Q: How does an antibody grip a surface where acidic side chains surround a few nonpolar ones? That is the problem at this largely helical site on a MarR family transcriptional regulator from Halobacteria.

The target is: MPNSRRPIAPAEKNVLDHLEAYLEEPGDTDPLTREMAITYLAEQEIRPADARDIIEQLLLKGYLYEVGDEIRIPPRS

The starting antibody Fv is: VH: EVQLVQSGAEVKKPGASVKVSCKASGYTFTDYVIHWVRQAPGQGLEWIGGILQAIGLAVYRRKFQGRVTMTADTSTSTVYMELSSLRSEDTAVYYCARRLTGINAYVWGQGTLVTVSS VL: DVQVTQSPSSLSASVGDRVTITCRSSQSVIDIDGKNLLSWYLHKPGKAPQLLIYEGSNRASGVPDRFSGSGSGTDFTLTISSLQPEDFATYYCMQSLRGQFTFGQGTKVEIK

The two are predicted to dock like this:
């Protein structure tokens, strides 16, 4: 299983920060799928192909996980 | 200069579908989300969804999920929004919009009036 | 969902009047860079919405200096210091924090 302690590049950190901000908004919001995440990141001027690759790396490294098609961030201890 | 030009007004009966077009010019079409927004008579503006042509993705506001489909034609730099199972509440002016590079603001199309009446 | 509420829904004013329109968001619209993702638009029937103010307080290119925006987080104000004949229109605030727009219901500014 991916280890959430593996180092991430600055671009991956930037994507993680944006997705964390997206997920921290309170209320009944649209779920964060990979598709929604890529669309949101494009609005943050992150190229779609790069966003797709970075999301995959963050999933592999354990900084993100999926429940069904929804992306979530593991709690930090 | 970024410009968004939309198709003309439509009149539809309840239960029908409508397909509105938005032709983009001025920059690389595929790199930007094209958003769709509507305004019903006497109401404010309401976001419907957006399409990111570069990877063939569309996202929709939960309220419209299952009734709206957004597609794109790269060869004509045109996006389409199709809304099905129309009802009188769908009567509105429909707009497309695209984010301006480097600032948190948008350029808008001129609007398309869709009227749903029996 | 972020809700955005404008006040008033309409107002009557004369040329030369100072007009103030408020916008309140149910949640902070500050992004991770500290920017207020709140914008103001002027809208006239049959025309595309025209950008006036972006990021809470920045005047868009070509917008007269009688238009100003202020506020942060949840509470924002659009001020028109001296109304001109072309300013009679409907004004909208819009939040775009998640790339999904939420608009106020609009404020119609009418000639008195």
């Amino acid at each position: 299983m991916p280890n959430s302690r593996r180092p991430i590049a600055p671009a991956e950190k930037n994507v993680l920060d944006h997705l964390e901000a997206y997920l921290e908004e309170p209320g009944d919001t649209d779920p964060l799928t990979r598709e929604m995440a890529i669309t949101y990141l494009a609005e943050q001027e992150i190229r779609p192909a790069d966003a797709r690759d970075i999301i995959e790396q963050l999933l592999l490294k354990g900084y993100l996980y999926e429940v069904g098609d929804e992306i979530r961030i593991p709690p930090r201890s | 200069e970024v410009q968004l030009v939309q198709s003309g007004a439509e009149v539809k009966k309840p239960g029908a579908s409508v397909k509105v077009s938005c032709k983009a010019s001025g920059y690389t079409f595929t790199d930007y989300v094209i958003h769709w927004v509507r305004q019903a008579p006497g109401q404010g503006l309401e976001w419907i969804g957006g399409i990111l042509q570069a990877i063939g993705l569309a996202v929709y506001r939960r309220k419209f999920q299952g009734r709206v489909t957004m597609t794109a034609d790269t060869s004509t730099s045109t996006v389409y929004m199709e809304l099905s199972s129309l009802r009188s509440e769908d009567t509105a002016v429909y707009y497309c919009a695209r984010r301006l590079t480097g600032i948190n603001a948008y350029v808008w199309g001129q609007g398309t009036l869709v009227t749903v009446s029996s | 969902d972020v809700q955005v509420t404008q006040s008033p829904s309409s107002l009557s004013a004369s040329v030369g009047d100072r007009v103030t329109i408020t916008c309140r968001s149910s949640q902070s619209v500050i992004d991770i860079d500290g920017k207020n993702l709140l914008s103001w638009y002027l809208h006239k029937p049959g025309k595309a919405p025209q950008l006036l103010i972006y990021e809470g307080s920045n005047r868009a290119s070509g917008v007269p200096d009688r238009f100003s925006g202020s506020g942060s987080g949840t509470d924002f104000t659009l001020t028109i210091s001296s109304l001109q004949p072309e300013d009679f229109a409907t004004y909208y605030c819009m939040q775009s924090l998640r790339g999904q727009f939420t608009f106020g219901q609009g404020t119609k500014v009418e000639i008195k």

A: It has to cover the nonpolar groups while leaving each charge with water or a polar partner. All structures and outcomes here are computed rather than measured, with each edit judged by how a prediction model scores the interface. Numbering is sequential along each chain, and VH or VL marks the binder's residues.

Q: What does VL Q100R do in CDR-L3, where the glutamine only grazes target Tyr22 and Asp30?

A: It is predicted to strengthen binding and is kept. The arginine forms a salt bridge with Asp30 in a target loop, which probably outweighs a lost hydrogen bond from VL Arg98 to the backbone of target Tyr22.

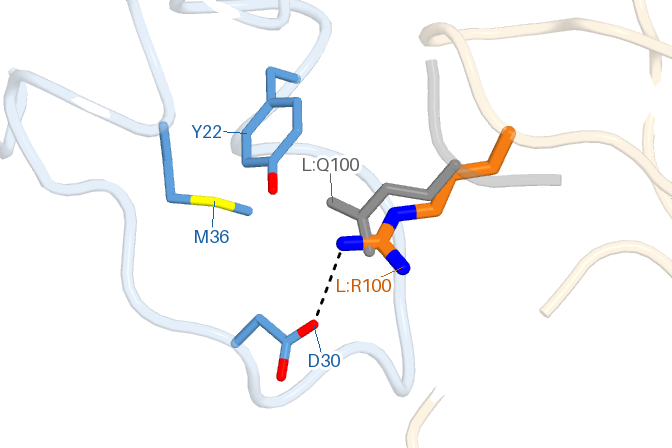
VL Q100R is shown with the old side chain in gray, the new one in orange, and target Tyr22, Asp30 and Met36 in blue. The close-ups each come from a single predicted structure, whose polar contacts are dashed; a bond that most other predictions lack is treated as absent in the text.

Q: Nearby, VL Arg98 lies against target Ala21, Tyr22 and Tyr40 and pairs with Glu25. What about R98K?

A: Predicted binding is about the same, so arginine stays. Lysine still touches Tyr22, Glu25 and Tyr40 but makes no salt bridge, suggesting that this charge pair contributes little.

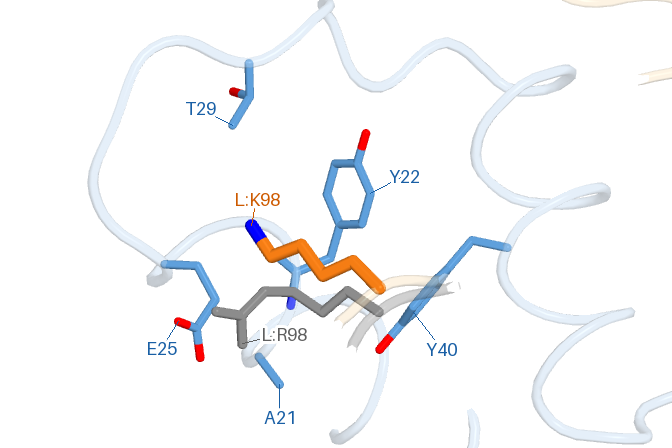
VL R98K appears beside target Tyr22, Glu25 and Tyr40.

Q: How does VL V29L + F101W fare? Neither old residue, in CDR-L1 and CDR-L3 respectively, consistently reaches the target.

A: The variant is superior by the score, and both edits carry forward. The leucine makes no lasting contact, and the tryptophan just brushes target Glu43. Elsewhere, VH Ile55 gains contact with target Glu35, and VH Leu57 with target Met36. The effect may be an indirect adjustment of the fit, and neither edit can be credited alone.

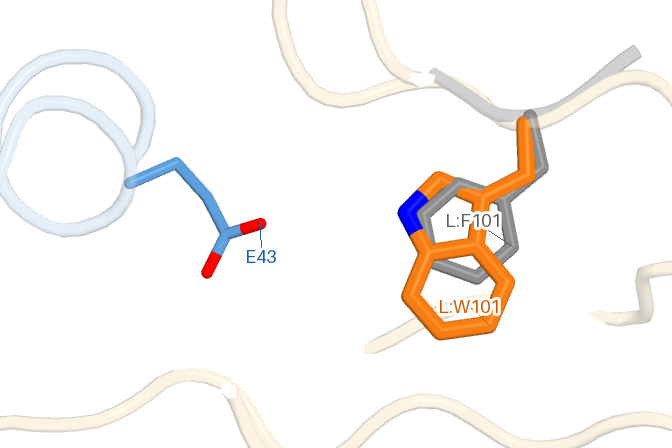
VL F101W is drawn with target Glu43.

Q: VH Leu57 in CDR-H2 now rests on target Glu35 and Met36. What happens with L57F?

A: Predicted binding is much stronger, making this the best design so far. Phenylalanine keeps both contacts and adds target Thr39. Its broad ring probably covers this stretch of helix more fully than leucine does.

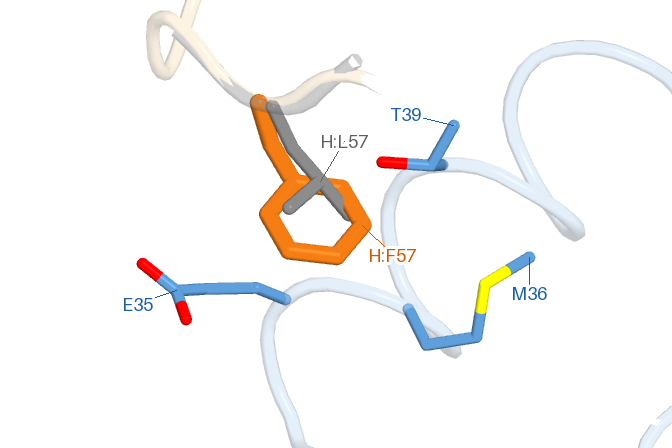
VH L57F is shown against target Glu35, Met36 and Thr39.

Q: What if VL R98D reverses a charge? At this point the arginine pairs with target Glu25, touches Tyr22 and Tyr40, and hydrogen-bonds to the Ala21 backbone.

A: The score hardly moves, and the edit is not kept. Aspartate touches only Glu25, placing like charges close together. That tolerance suggests the interface depends little on this position.

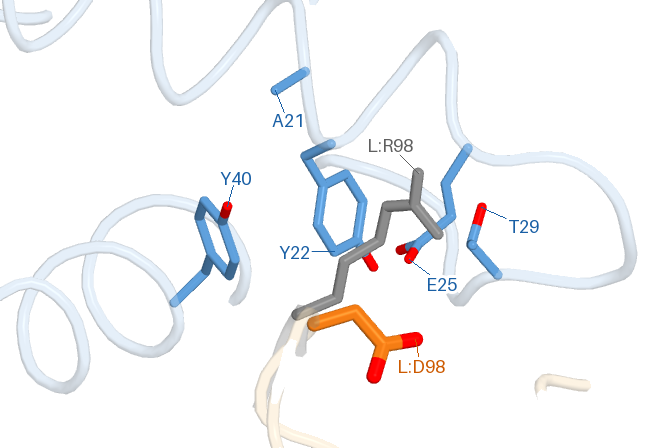
VL R98D appears with target Ala21, Tyr22, Glu25 and Tyr40.

Q: And VH D31N in CDR-H1, where the aspartate forms a salt bridge with target Arg47 and leans on Pro48?

A: Predicted binding is essentially unchanged, so aspartate remains. Asparagine keeps the Pro48 contact without the bridge. The charge pair may barely repay the cost of shedding its water.

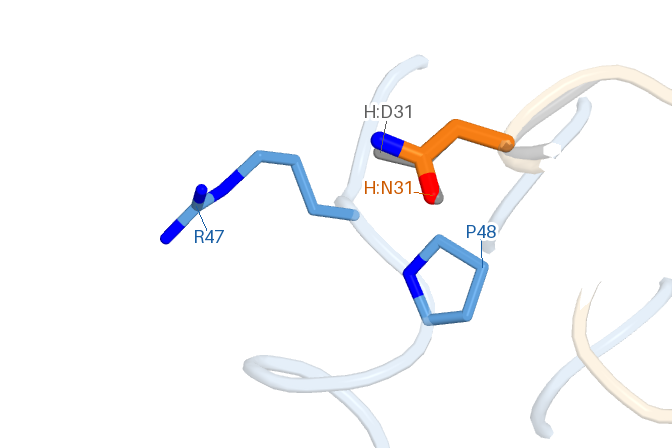
VH D31N is drawn beside target Arg47 and Pro48.

Q: What about VH F57E + R99K? The phenylalanine covers target Glu35, Met36 and Thr39. The CDR-H3 arginine touches target Glu43, bonds to its backbone and pairs with Glu45.

A: Together they are predicted to weaken binding and are dropped. Glutamate touches only Glu35, while lysine keeps the salt bridge but loses the backbone bond. Replacing a ring with an acid on an acidic helix is a plausible cause, though the edits are not separated.

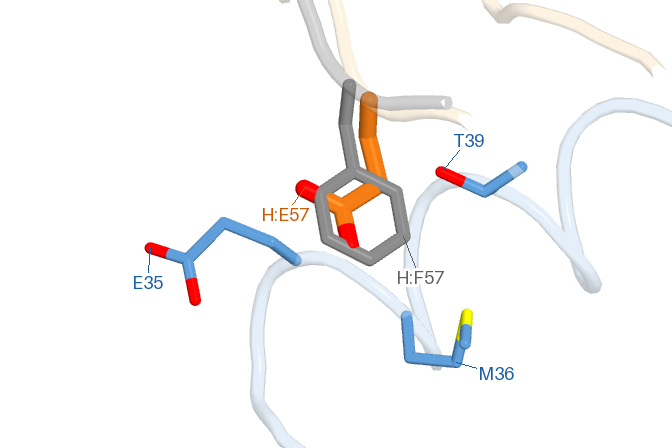
VH F57E is shown with target Glu35, Met36 and Thr39.

Q: VH Ile55 in CDR-H2 sits against target Glu35 and Ile38. What does I55K do?

A: It is inferior by the score, so isoleucine stays. Lysine gives up those contacts and approaches the positive charge of target Arg52, while VH Leu52 loses contact with target Ala42. Repulsion and poorer packing probably both contribute: an acidic target can still be locally positive.

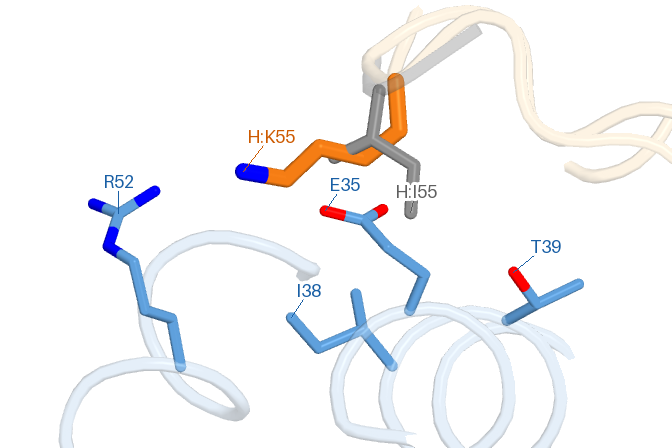
VH I55K appears among target Glu35, Ile38 and Arg52.

Q: How about VH V33H + VL R100K? The CDR-H1 valine touches target Glu43, and the arginine pairs with target Asp30.

A: Predicted binding is much weaker, and neither edit is kept. Yet lysine preserves the salt bridge, and histidine touches target Thr39, Ala42 and Glu43, hydrogen-bonding to Glu43 and the Thr39 backbone. VH Arg99 does lose its packing against Glu43, hinting at crowding, but the contacts do not explain so large a drop.

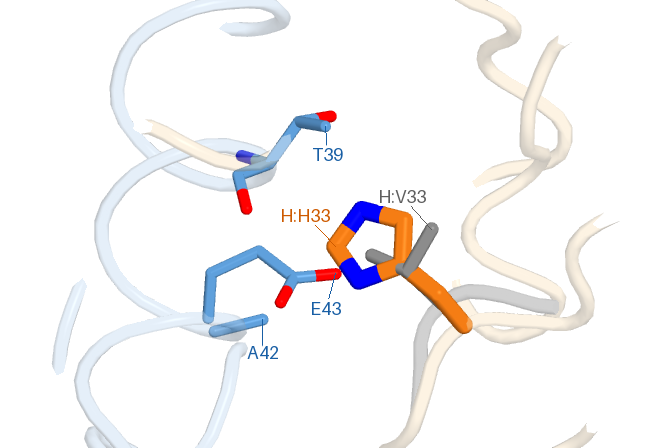
VH V33H is drawn with target Thr39, Ala42 and Glu43.

Q: What comes of VH Q53P + VL D33Y + VL S96T? The CDR-L1 aspartate skims target His18, while the CDR-H2 glutamine and CDR-L3 serine have no stable target partner.

A: This variant is predicted to strengthen binding and becomes the best design so far. Tyrosine lies against His18 and hydrogen-bonds to both it and target Asn14. Proline and threonine stay out of regular contact. The tyrosine's reach may help, but so may changes in loop shape from the other two.

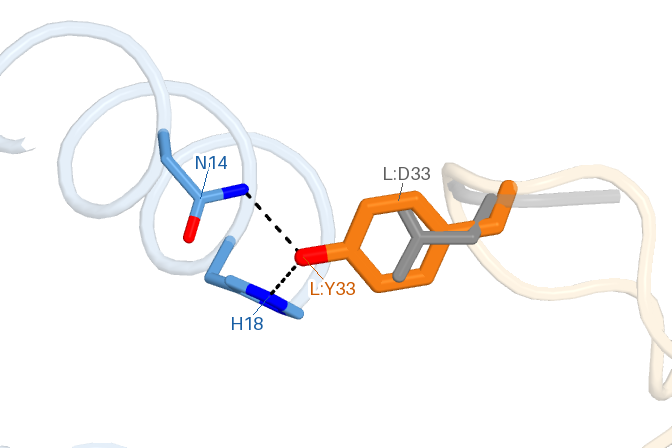
VL D33Y is shown beside target Asn14 and His18.

Q: Then what about VH F57I + VL Y33D, replacing the ring on target Glu35, Met36 and Thr39 and the one bonded to target Asn14 and His18?

A: Predicted binding is weaker, so both rings stay. Isoleucine reaches only Glu35, and aspartate holds no steady contact. Reduced helix coverage fits the earlier results at VH position 57, although losing the tyrosine could contribute.

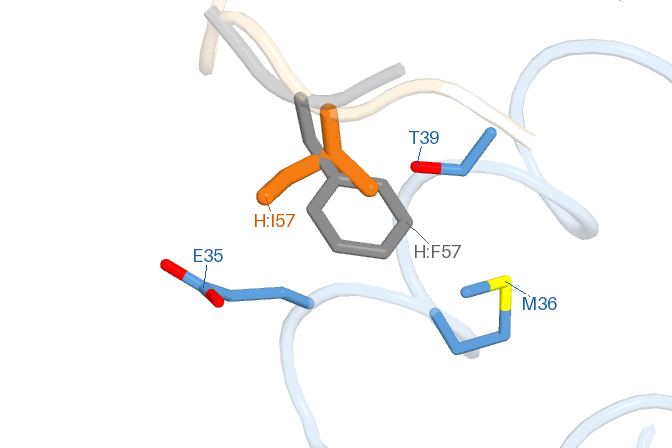
VH F57I appears with target Glu35, Met36 and Thr39.

Q: Does VH V33I alone change anything, given the valine's contact with target Glu43?

A: It is about level by the score, and valine is retained. Isoleucine adds contact with target Thr39, and VH Arg62 gains a salt bridge to target Asp30, but VH His35 stops packing against Glu43. The gains and the loss may offset each other.

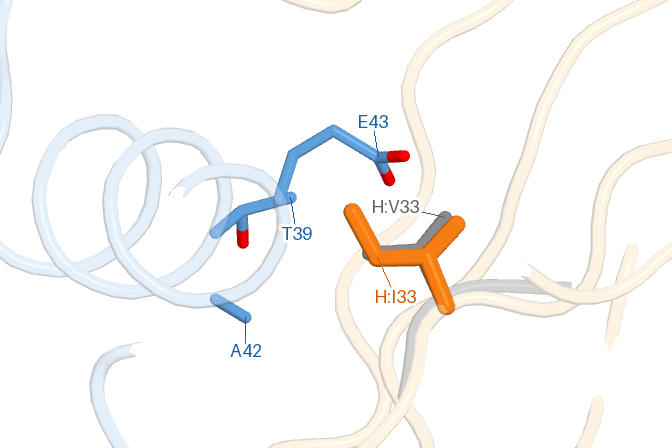
VH V33I is drawn near target Thr39, Ala42 and Glu43.

Q: What about VL Y33T + R100H? The tyrosine bonds to target Asn14 and His18, and the arginine pairs with target Asp30.

A: There is little change in predicted binding, and the best design so far stands. Threonine has no lasting contact, while histidine hydrogen-bonds to Asp30. Unless the edits compensate for each other, the tyrosine's bonds seem dispensable and a hydrogen bond may suffice at Asp30.

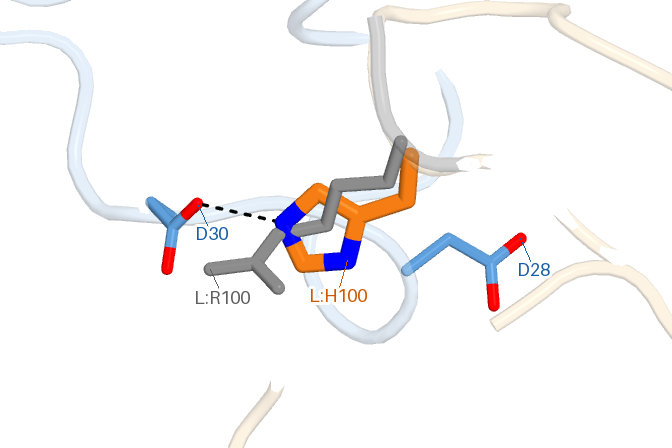
VL R100H is shown with target Asp28 and Asp30.

Q: How does VH V33E + VH F57L + VL R98N do? On the target, the valine touches Glu43, the phenylalanine Glu35, Met36 and Thr39, and the arginine Tyr22 and Glu25.

A: It is far inferior by the score and is set aside. The model cannot place this variant reliably, so its contacts are unknown. An acid beside Glu43 may be repelled, compounding the return to the less favored leucine, but no edit is isolated.

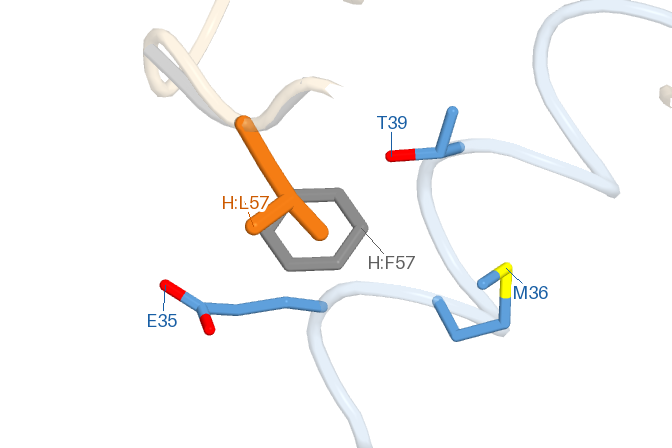
VH F57L appears with target Glu35, Met36 and Thr39, with the variant laid onto the earlier design's pose.

Q: And VH D31T + VH L52N + VL R98Q? The aspartate meets target Arg47 and Pro48, the CDR-H2 leucine nestles among target Ile38, Thr39, Ala42 and Pro48, and the arginine touches target Tyr22 and Glu25.

A: The combination is predicted to weaken binding greatly and is dropped. Threonine makes only glancing contacts, and asparagine keeps just Thr39, with a hydrogen bond. Glutamine holds both of the arginine's contacts, adds target Tyr40 and bonds to the Tyr22 backbone. Since the other two positions tolerate single edits, losing the leucine's nonpolar packing is the likeliest cause.

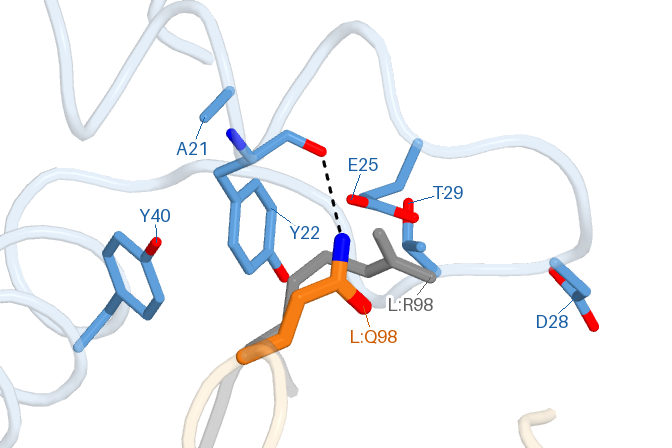
VL R98Q is drawn beside target Tyr22, Glu25 and Tyr40.

Q: VH R99G removes the side chain that pairs with target Glu45 and bonds to the Glu43 backbone. What follows?

A: Predicted binding stays about the same, and arginine is kept. Glycine scarcely reaches Glu43, and VH Tyr106 and His35 lose a hydrogen bond and packing there, respectively. However, VH Thr101 now touches Glu43 and VL Arg98 bonds to the target Tyr22 backbone, so rearrangement may compensate.

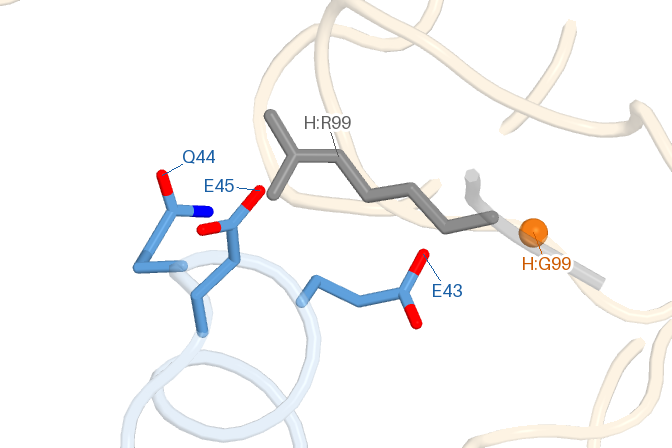
VH R99G is shown with target Glu43, Gln44 and Glu45.

Q: Which design ranks highest overall?

A: The one carrying VH Q53P + L57F and VL V29L + D33Y + S96T + Q100R + F101W. Its predicted binding is much stronger than the starting design's, and its interface is modelled with confidence.

Its sequence is: VH: EVQLVQSGAEVKKPGASVKVSCKASGYTFTDYVIHWVRQAPGQGLEWIGGILPAIGFAVYRRKFQGRVTMTADTSTSTVYMELSSLRSEDTAVYYCARRLTGINAYVWGQGTLVTVSS VL: DVQVTQSPSSLSASVGDRVTITCRSSQSLIDIYGKNLLSWYLHKPGKAPQLLIYEGSNRASGVPDRFSGSGSGTDFTLTISSLQPEDFATYYCMQTLRGRWTFGQGTKVEIK

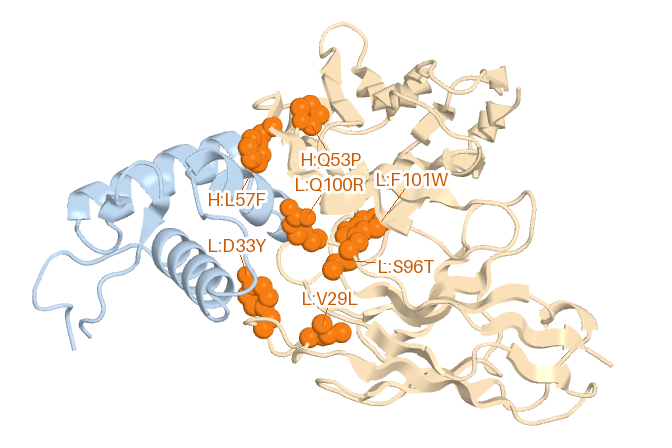
The whole complex shows the target in pale blue, the binder in pale orange, and side chains that differ from the start as orange spheres.

Q: So what does this target want from a binder?

A: The predictions favor nonpolar CDR-H2 side chains along the target helix from Glu35 to Ala42. The clearest case is the aromatic VH Phe57, supported by aliphatic Ile55 and probably Leu52. They also favor a partner for target Asp30 at VL position 100, such as arginine or perhaps histidine, and a compact nonpolar residue at VH position 33. VH His35 and Tyr106 hydrogen-bond to target Glu43, though no edit tests them directly.

The salt bridges from VH Asp31, VH Arg99 and VL Arg98 each appear replaceable. The predictions argue against lysine near target Arg52 and against giving up the ring at VH position 57. Less certainly, because those edits come in combinations, they disfavor polar or charged residues at VH positions 33 and 52.